Researcher: A binder to this site must cover exposed greasy side chains while accommodating the acidic and basic ones scattered among them. The target is a TraR/DksA family transcriptional regulator from Kribbella: MTTDVGRTQHASEPEARQRLEHERNSRLTQLRAIEDGAPHTEDELQPAHTASIQRVLEEIDSAGQRLAHGSYGTCKRCRRAVPVERLEILPYVALCVACQERAI

The starting design is a 78-residue minibinder: SSAEEEARKYKKMMEELERRLEKAKKDDDVEEAKNVIRQLADLGEGMGGDFDNPTYRKVESLAMKGFSFVFEYEAKNN

Folding the sequences together gives this model.
């Protein structure tokens, strides 16, 4: 028995999955509420609200894929770690602050 | 007119979030600053990441200022 086990369960992976799941459910609830309230009046949903929620759901799903494939928390542009503080606030982001700023 | 109304709505939302962020920073209310960052990020996603849109660029700039405040606050309080 000489297995060099630097392997432990990644404590942050279950937390990240839980945060992503929570964010997803929150946005699905928002989207359903908007869709239930709008379609038959002059007050139909503003495209910005629906588009915002749909885009966030896409980013959450993409982050879930990165989590499943082991690349979660790595900036997809520069490959450095995304600060944990950023991921705690926005669990679906794919870029560190510097790369997001450069994209501006 | 729908596109113009949408742009005005995004700008109004961005301006309110700017006000909330400045208040949170003045009050040292880090949890409110985090909430504003989340809403700024959601707003930016709804704009499709359009870097030619000056409102989008300001939304991203405000979010970065928010992150700077939060990081500085937590460095002082750790």
């Amino acid at each position: 028995m000489t297995t060099d086990v630097g392997r432990t369960q990644h404590a942050s992976e279950p937390e990240a999955r839980q945060r992503l799941e929570h964010e997803r459910n929150s946005r699905l609830t928002q989207l359903r509420a908007i869709e239930d309230g709008a379609p038959h009046t002059e007050d139909e949903l503003q495209p910005a609200h629906t588009a915002s929620i749909q885009r966030v759901l896409e980013e959450i799903d993409s982050a879930g894929q990165r989590l499943a494939h082991g690349s979660y928390g790595t900036c997809k542009r520069c490959r450095r770690a995304v600060p944990v503080e950023r991921l705690e606030i926005l669990p679906y982001v794919a870029l560190c602050v510097a790369c997001q700023e450069r994209a501006i | 007119s729908s596109a113009e109304e949408e742009a005005r709505k995004y700008k109004k939302m961005m301006e309110e979030l700017e006000r909330r962020l400045e208040k949170a920073k003045k009050d040292d209310d880090v949890e409110e600053a985090k909430n504003v960052i989340r809403q700024l990020a959601d707003l930016g996603e709804g704009m499709g990441g359009d870097f030619d849109n000056p409102t989008y660029r300001k939304v991203e700039s405000l979010a970065m200022k928010g992150f700077s405040f939060v990081f500085e606050y937590e460095a002082k309080n750790n």

Modeller: The structures and effects I describe are computed by a structural model, plausible but never measured. Each round is compared with the parent sequence, the best design up to that point.

Researcher: Does G46M/E60M/F67A reduce the binder's affinity for the target?

Modeller: Yes, it is predicted to reduce it, and no reliable binding arrangement emerges. In the parent, helix 2's G46 grazes target S52. On helix 3, E60 hydrogen-bonds to target Q100, and F67 covers target R86, I89 and L90. Alanine would leave that patch largely bare, though three simultaneous changes obscure the cause.

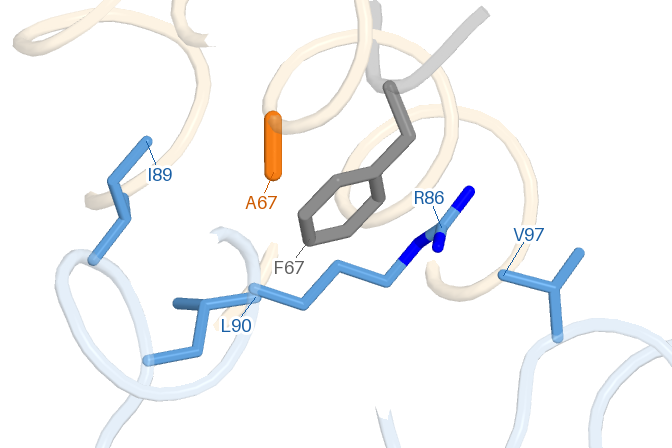
F67A beside target R86, I89, L90 and V97, with the old side chain gray, the new one orange and target residues blue. Dashes in these pictures mark polar contacts in a single prediction; some don't hold up in repeat predictions, and the text doesn't count them.

Researcher: Will G46Y/E60M let the binder engage the target more strongly?

Modeller: Yes, more strongly in the prediction, and both changes are kept. Y46 reaches target L45, P47, S52 and V56 and makes a backbone hydrogen bond with R55. M60 gives up the hydrogen bond but rests against target Q100 and I104. Filling the space beside glycine plausibly helps, though neither change is isolated.

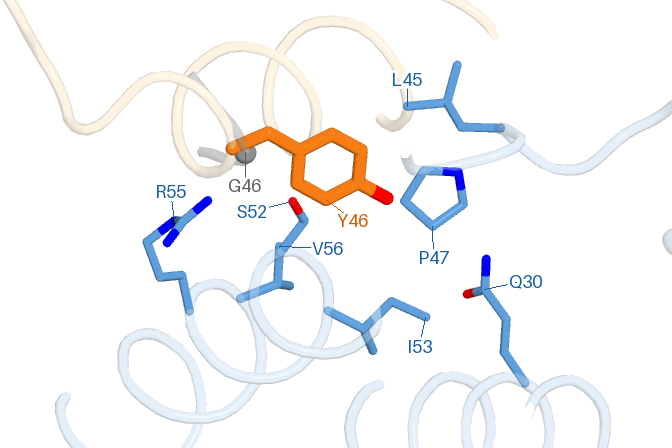
G46Y near target L45, P47, S52, R55 and V56.

Researcher: Summarise the binding consequence of K9R/Y46L.

Modeller: Greatly reduced binding is predicted, with no dependable placement. Helix 1's K9 lies against target A48 in the parent, and arginine preserves its charge. Leucine may fail to span the surface Y46 covers, but either change could be responsible.

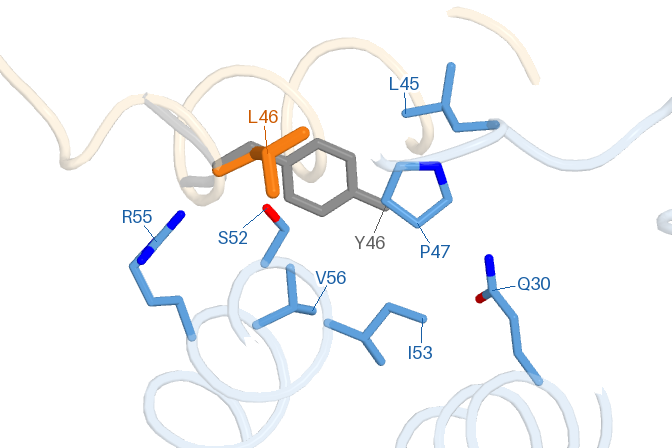
Y46L, overlaid on the earlier pose, near target L45, P47, S52 and V56.

Researcher: Does K34N/E45Y/F71Y reduce affinity?

Modeller: Yes, sharply in the model, which cannot settle on a complex. Three contacting residues change together: helix 2's K34 against target I89, its E45 against target R55, V56 and E59, and helix 3's F71 against target E85 and R86. Removing the like-charge pairing with E59 does not rescue the combination.

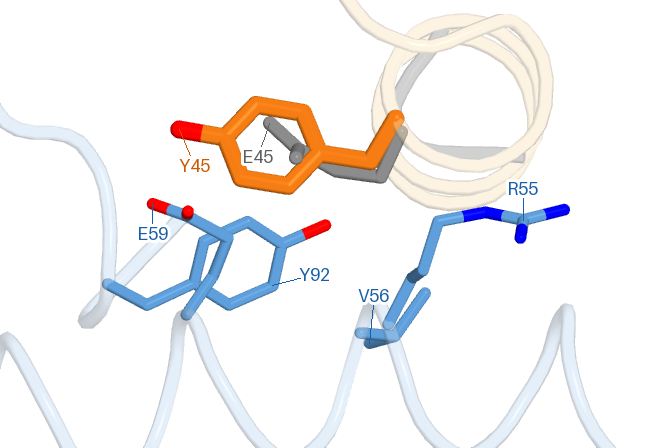
E45Y, overlaid on the earlier pose, near target R55, V56, E59 and Y92.

Researcher: Will F67I give stronger engagement?

Modeller: No, weaker engagement is expected, and the binder's position becomes uncertain. This lone change shows that hydrophobicity is not enough. Isoleucine, shorter and branched near the backbone, probably fits target R86, I89 and L90 less well than the ring.

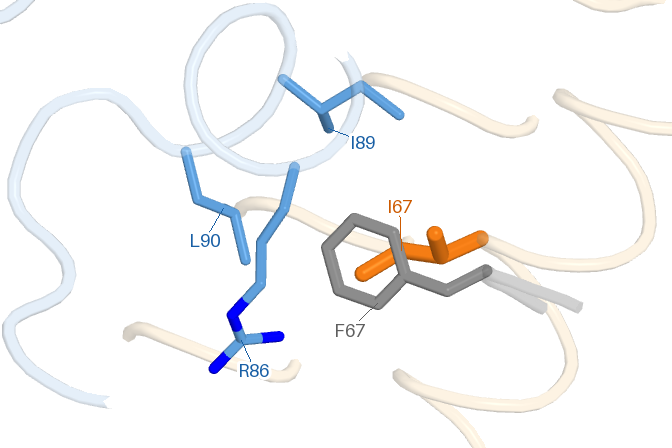
F67I beside target R86, I89 and L90.

Researcher: Summarise the consequence of Q39E/F67I.

Modeller: Much weaker predicted binding, again without a trustworthy complex. Besides losing the ring, the binder loses helix 2's Q39 hydrogen bond to the target's D43 backbone. Glutamate cannot donate that bond and brings charge near an acidic stretch, which may explain the larger drop.

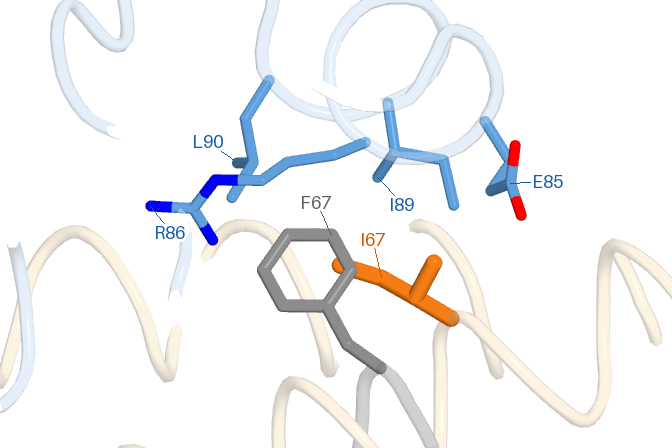
F67I beside target E85, R86, I89 and L90.

Researcher: Does Y10F/Y46M/E74R reduce affinity?

Modeller: No, it is predicted to raise it, and all three carry forward. The binder shifts. Position 10 in helix 1 trades a hydrogen bond to target S52 for contact with target L45, while M46 settles against L45, H49 and S52. On helix 3, E74 had no lasting partner, but R74 forms salt bridges with target E85 and E88. Binder K9 and E45 also gain salt bridges, to target E44 and R55 respectively, although some contact with L90 and V56 goes. Better charge matching is a plausible contributor.

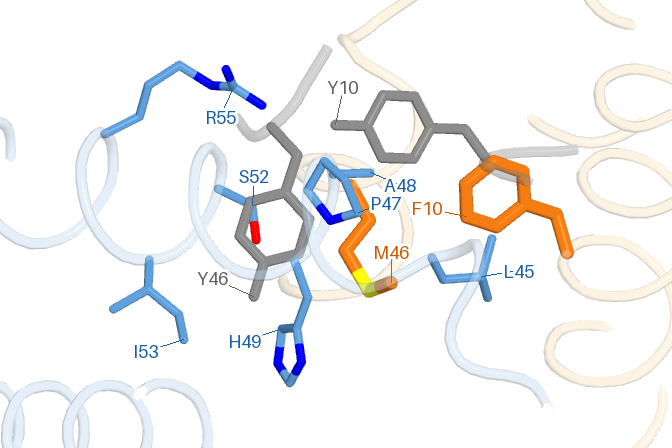
Y46M and Y10F near target L45, A48, H49 and S52.

Researcher: Will F10Y/R38L strengthen engagement?

Modeller: No, the model expects it to be far weaker and finds no convincing arrangement. Position 10 regains a hydroxyl beside greasy target L45. Helix 2's R38 leans on target I89 and hydrogen-bonds to its backbone, a bond leucine's side chain cannot make.

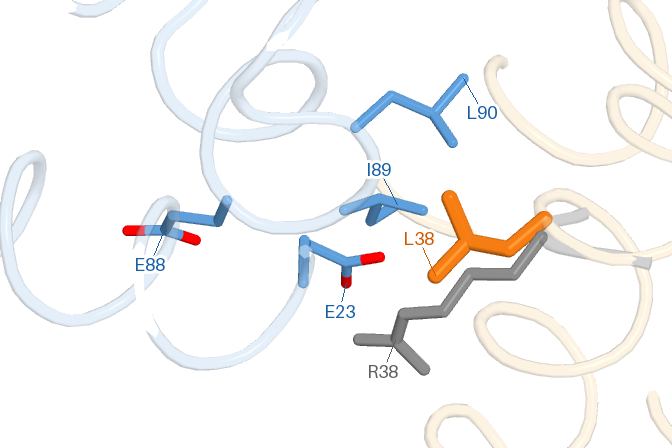
R38L, overlaid on the earlier pose, near target E23, E88, I89 and L90.

Researcher: Summarise the consequence of K9F/D42E.

Modeller: Reduced binding, as modelled. F9 still touches target L45 but loses the salt bridge to E44. Helix 2's D42 pairs with target R27, whereas E42 holds no lasting contact. That bridge seems to depend on side-chain length as well as charge, though the two losses cannot be weighed separately.

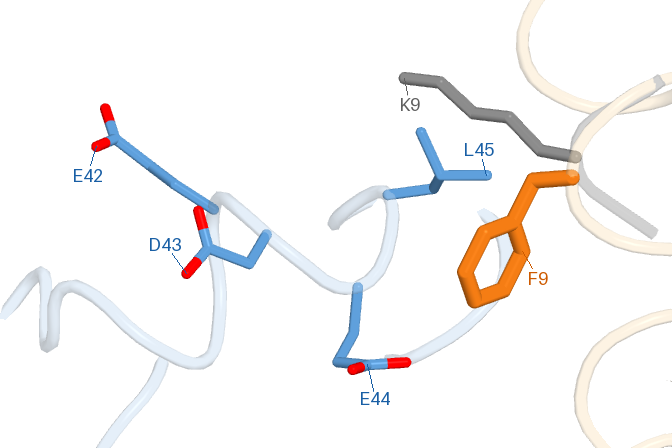
K9F beside target E42, D43, E44 and L45.

Researcher: Does S2R/R38L reduce affinity?

Modeller: Yes, heavily in the prediction, leaving the docking unresolved. S2, at the start of helix 1, has no regular target partner, while R38 again loses its hold on target I89. Two large drops sharing R38L make it the likelier cause.

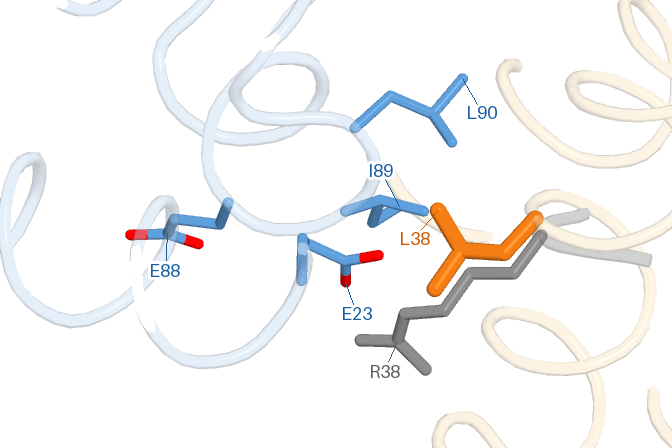
R38L, overlaid on the earlier pose, beside target E88, I89 and L90.

Researcher: Will K9L strengthen engagement?

Modeller: Yes, stronger engagement is predicted, and L9 joins the parent sequence. It sacrifices the salt bridge to target E44 but stays against L45. Binder S2 now hydrogen-bonds to E44, M46 reaches target A48, and binder E5 no longer crowds E44 with like charge. A snug hydrophobic contact apparently can outweigh a salt bridge.

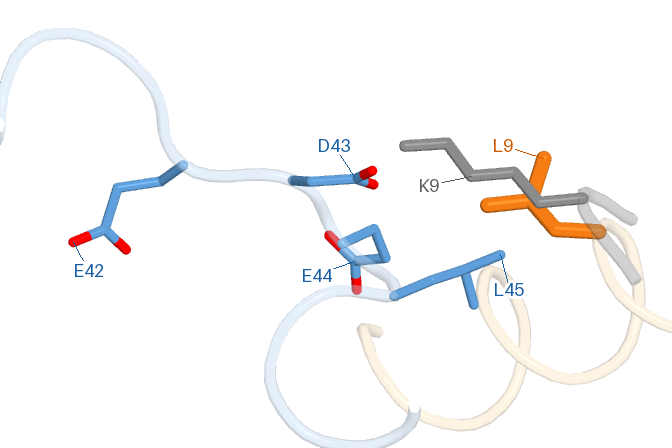
K9L beside target E42, D43, E44 and L45.

Researcher: Summarise the consequence of I37Y/M60A.

Modeller: Strongly reduced binding is expected, with no credible placement. Helix 2's I37 sits against target I89, where tyrosine may be too bulky. M60 only brushes target Q100, but shortening it could also matter.

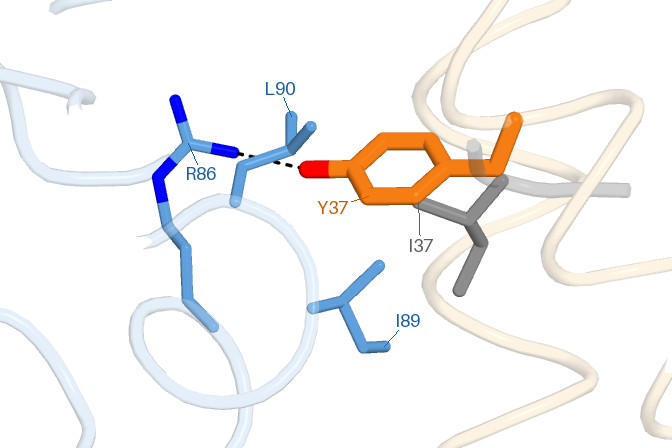
I37Y near target R86, I89 and L90.

Researcher: Does M46H/F51W reduce affinity?

Modeller: Yes, the computed loss is large. M46 contacts target L45, A48, H49 and S52, whereas the more polar, rigid histidine just skims S52. In the binder's loop, F51 covers target A103 and I104, but tryptophan scarcely reaches I104. Both patches lose coverage.

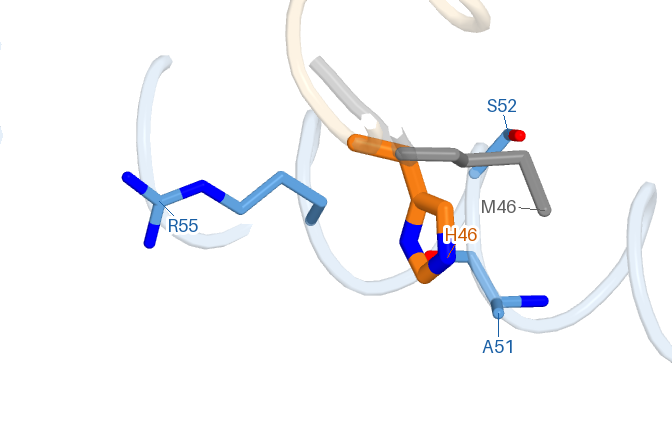
M46H near target A51, S52 and R55, with the old binder overlaid on the new pose.

Researcher: Will F51W/F67L strengthen engagement?

Modeller: No, it should be far weaker, according to the model. W51 retains target I104 but loses A103. L67 keeps only target R86, abandoning I89, L90 and V97. Neither replacement seems to match phenylalanine's shape.

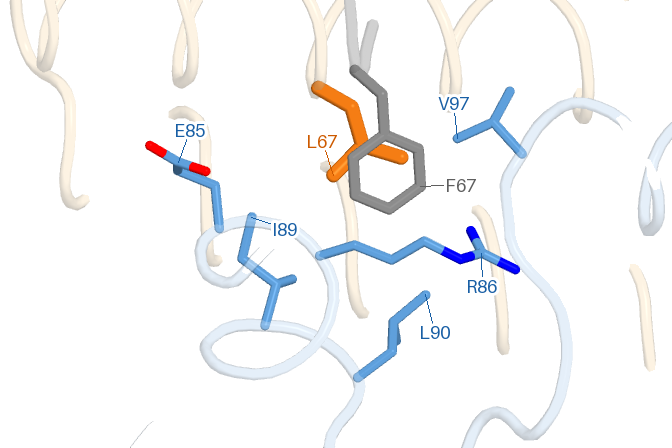
F67L near target R86, I89, L90 and V97.

Researcher: Summarise the consequence of L9F.

Modeller: Predicted binding falls. F9 still meets target L45, but binder S2 loses its hydrogen bond to target E44, and R74 its bridge to target E88. The larger ring may nudge the whole binder out of position.

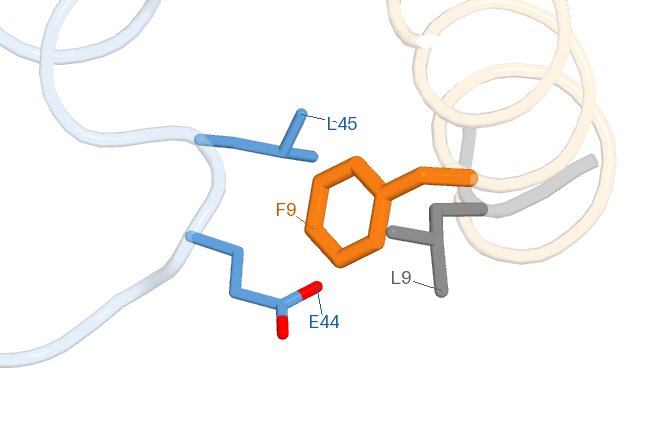
L9F beside target E44 and L45.

Researcher: Does R57K/F71I reduce affinity?

Modeller: No, predicted affinity stays about level, so the parent sequence stands. On helix 3, K57 touches target I104 as arginine did, and I71 keeps target E85 while losing P83. Both positions appear to tolerate these smaller side chains.

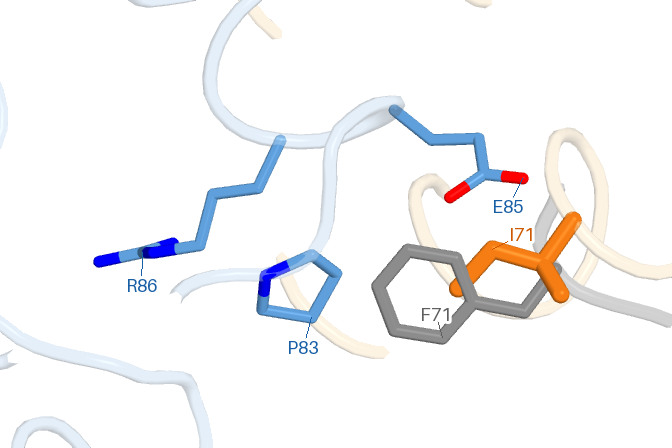
F71I near target P83, E85 and R86.

Researcher: Will S2R/S61Y/F67Q strengthen engagement?

Modeller: No, modelled engagement is about as strong, and nothing is kept. R2 loses the hydrogen bond to target E44, and helix 3's Y61 loses serine's faint contact with target E101. Q67 retains target R86 and V97 but not I89 or L90, while binder R38 regains its bond to the I89 backbone. The contacts do not explain why this combination tolerates losing the ring.

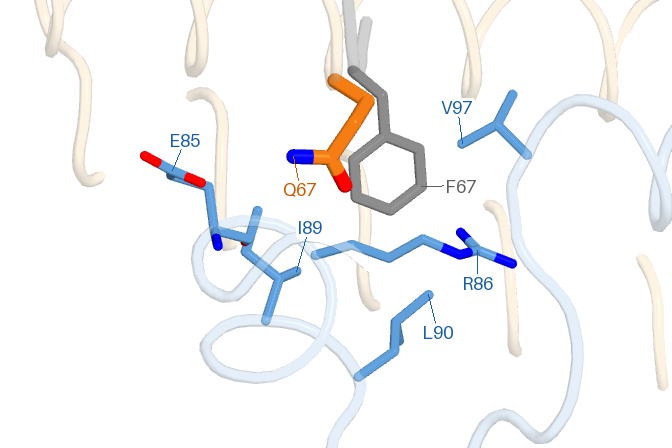
F67Q near target R86, I89, L90 and V97.

Researcher: Summarise the consequence of S68K/F71I.

Modeller: Enhanced binding is predicted, and both changes are kept. Helix 3's S68 had no stable partner, but K68 lays its chain against target V97 and forms a salt bridge with E101. I71 preserves contact with target P83 and E85, while M60 gains target I104 and M64 gains Q100. Since F71I made little difference alongside R57K, lysine is the likelier contributor.

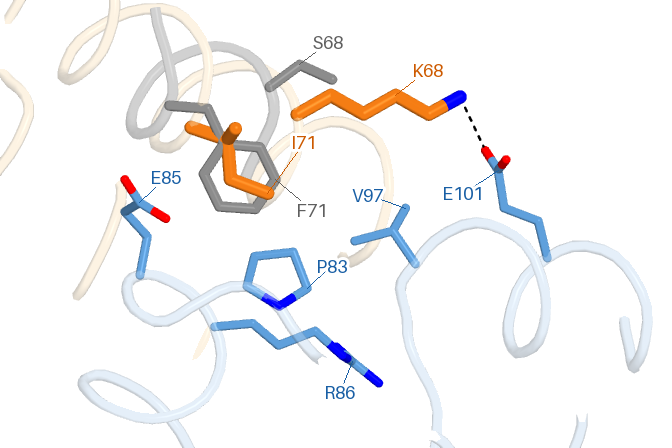
F71I and S68K near target P83, E85, V97 and E101.

Researcher: Which design comes out best overall?

Modeller: That last one, predicted to bind far better than the start, with a confidently modelled interface. It carries K9L/Y10F/G46M/E60M/S68K/F71I/E74R: SSAEEEARLFKKMMEELERRLEKAKKDDDVEEAKNVIRQLADLGEMMGGDFDNPTYRKVMSLAMKGFKFVIEYRAKNN

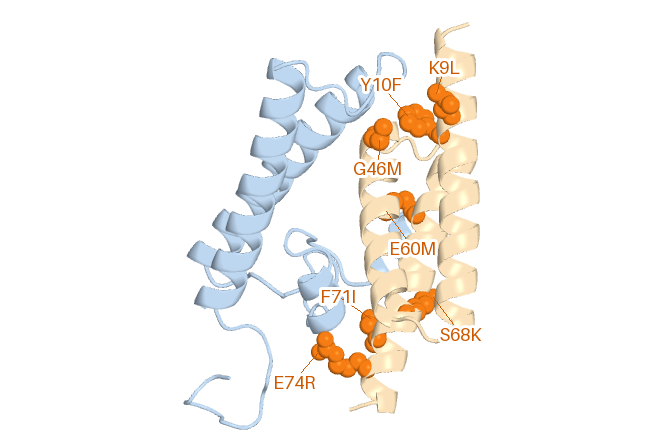
The final complex, with the target pale blue, the binder pale orange and side chains that differ from the start as orange spheres.

Researcher: What does this target want from a binder?

Modeller: The predictions favor fitted hydrophobic side chains on three patches. Binder L9, F10 and M46 surround target L45. Binder I37, A41 and F67 cover target I89 and L90. Binder F51, M60 and M64 line the stretch from target V97 to I104.

Around these, they favor complementary charges: a short acid at binder 42 for target R27, glutamate at 45 for R55, lysine at 68 for E101, and arginine at 74 for E85 and E88. Positions 57 and 71 look more forgiving.

They disfavor phenylalanine at binder 9 and isoleucine at 67, each unfavorable on its own. Leucine at 38 and tryptophan at 51 also look best avoided, although they appear only in combinations and R38 has no lasting contact in the final model. Shape seems to matter as much as greasiness.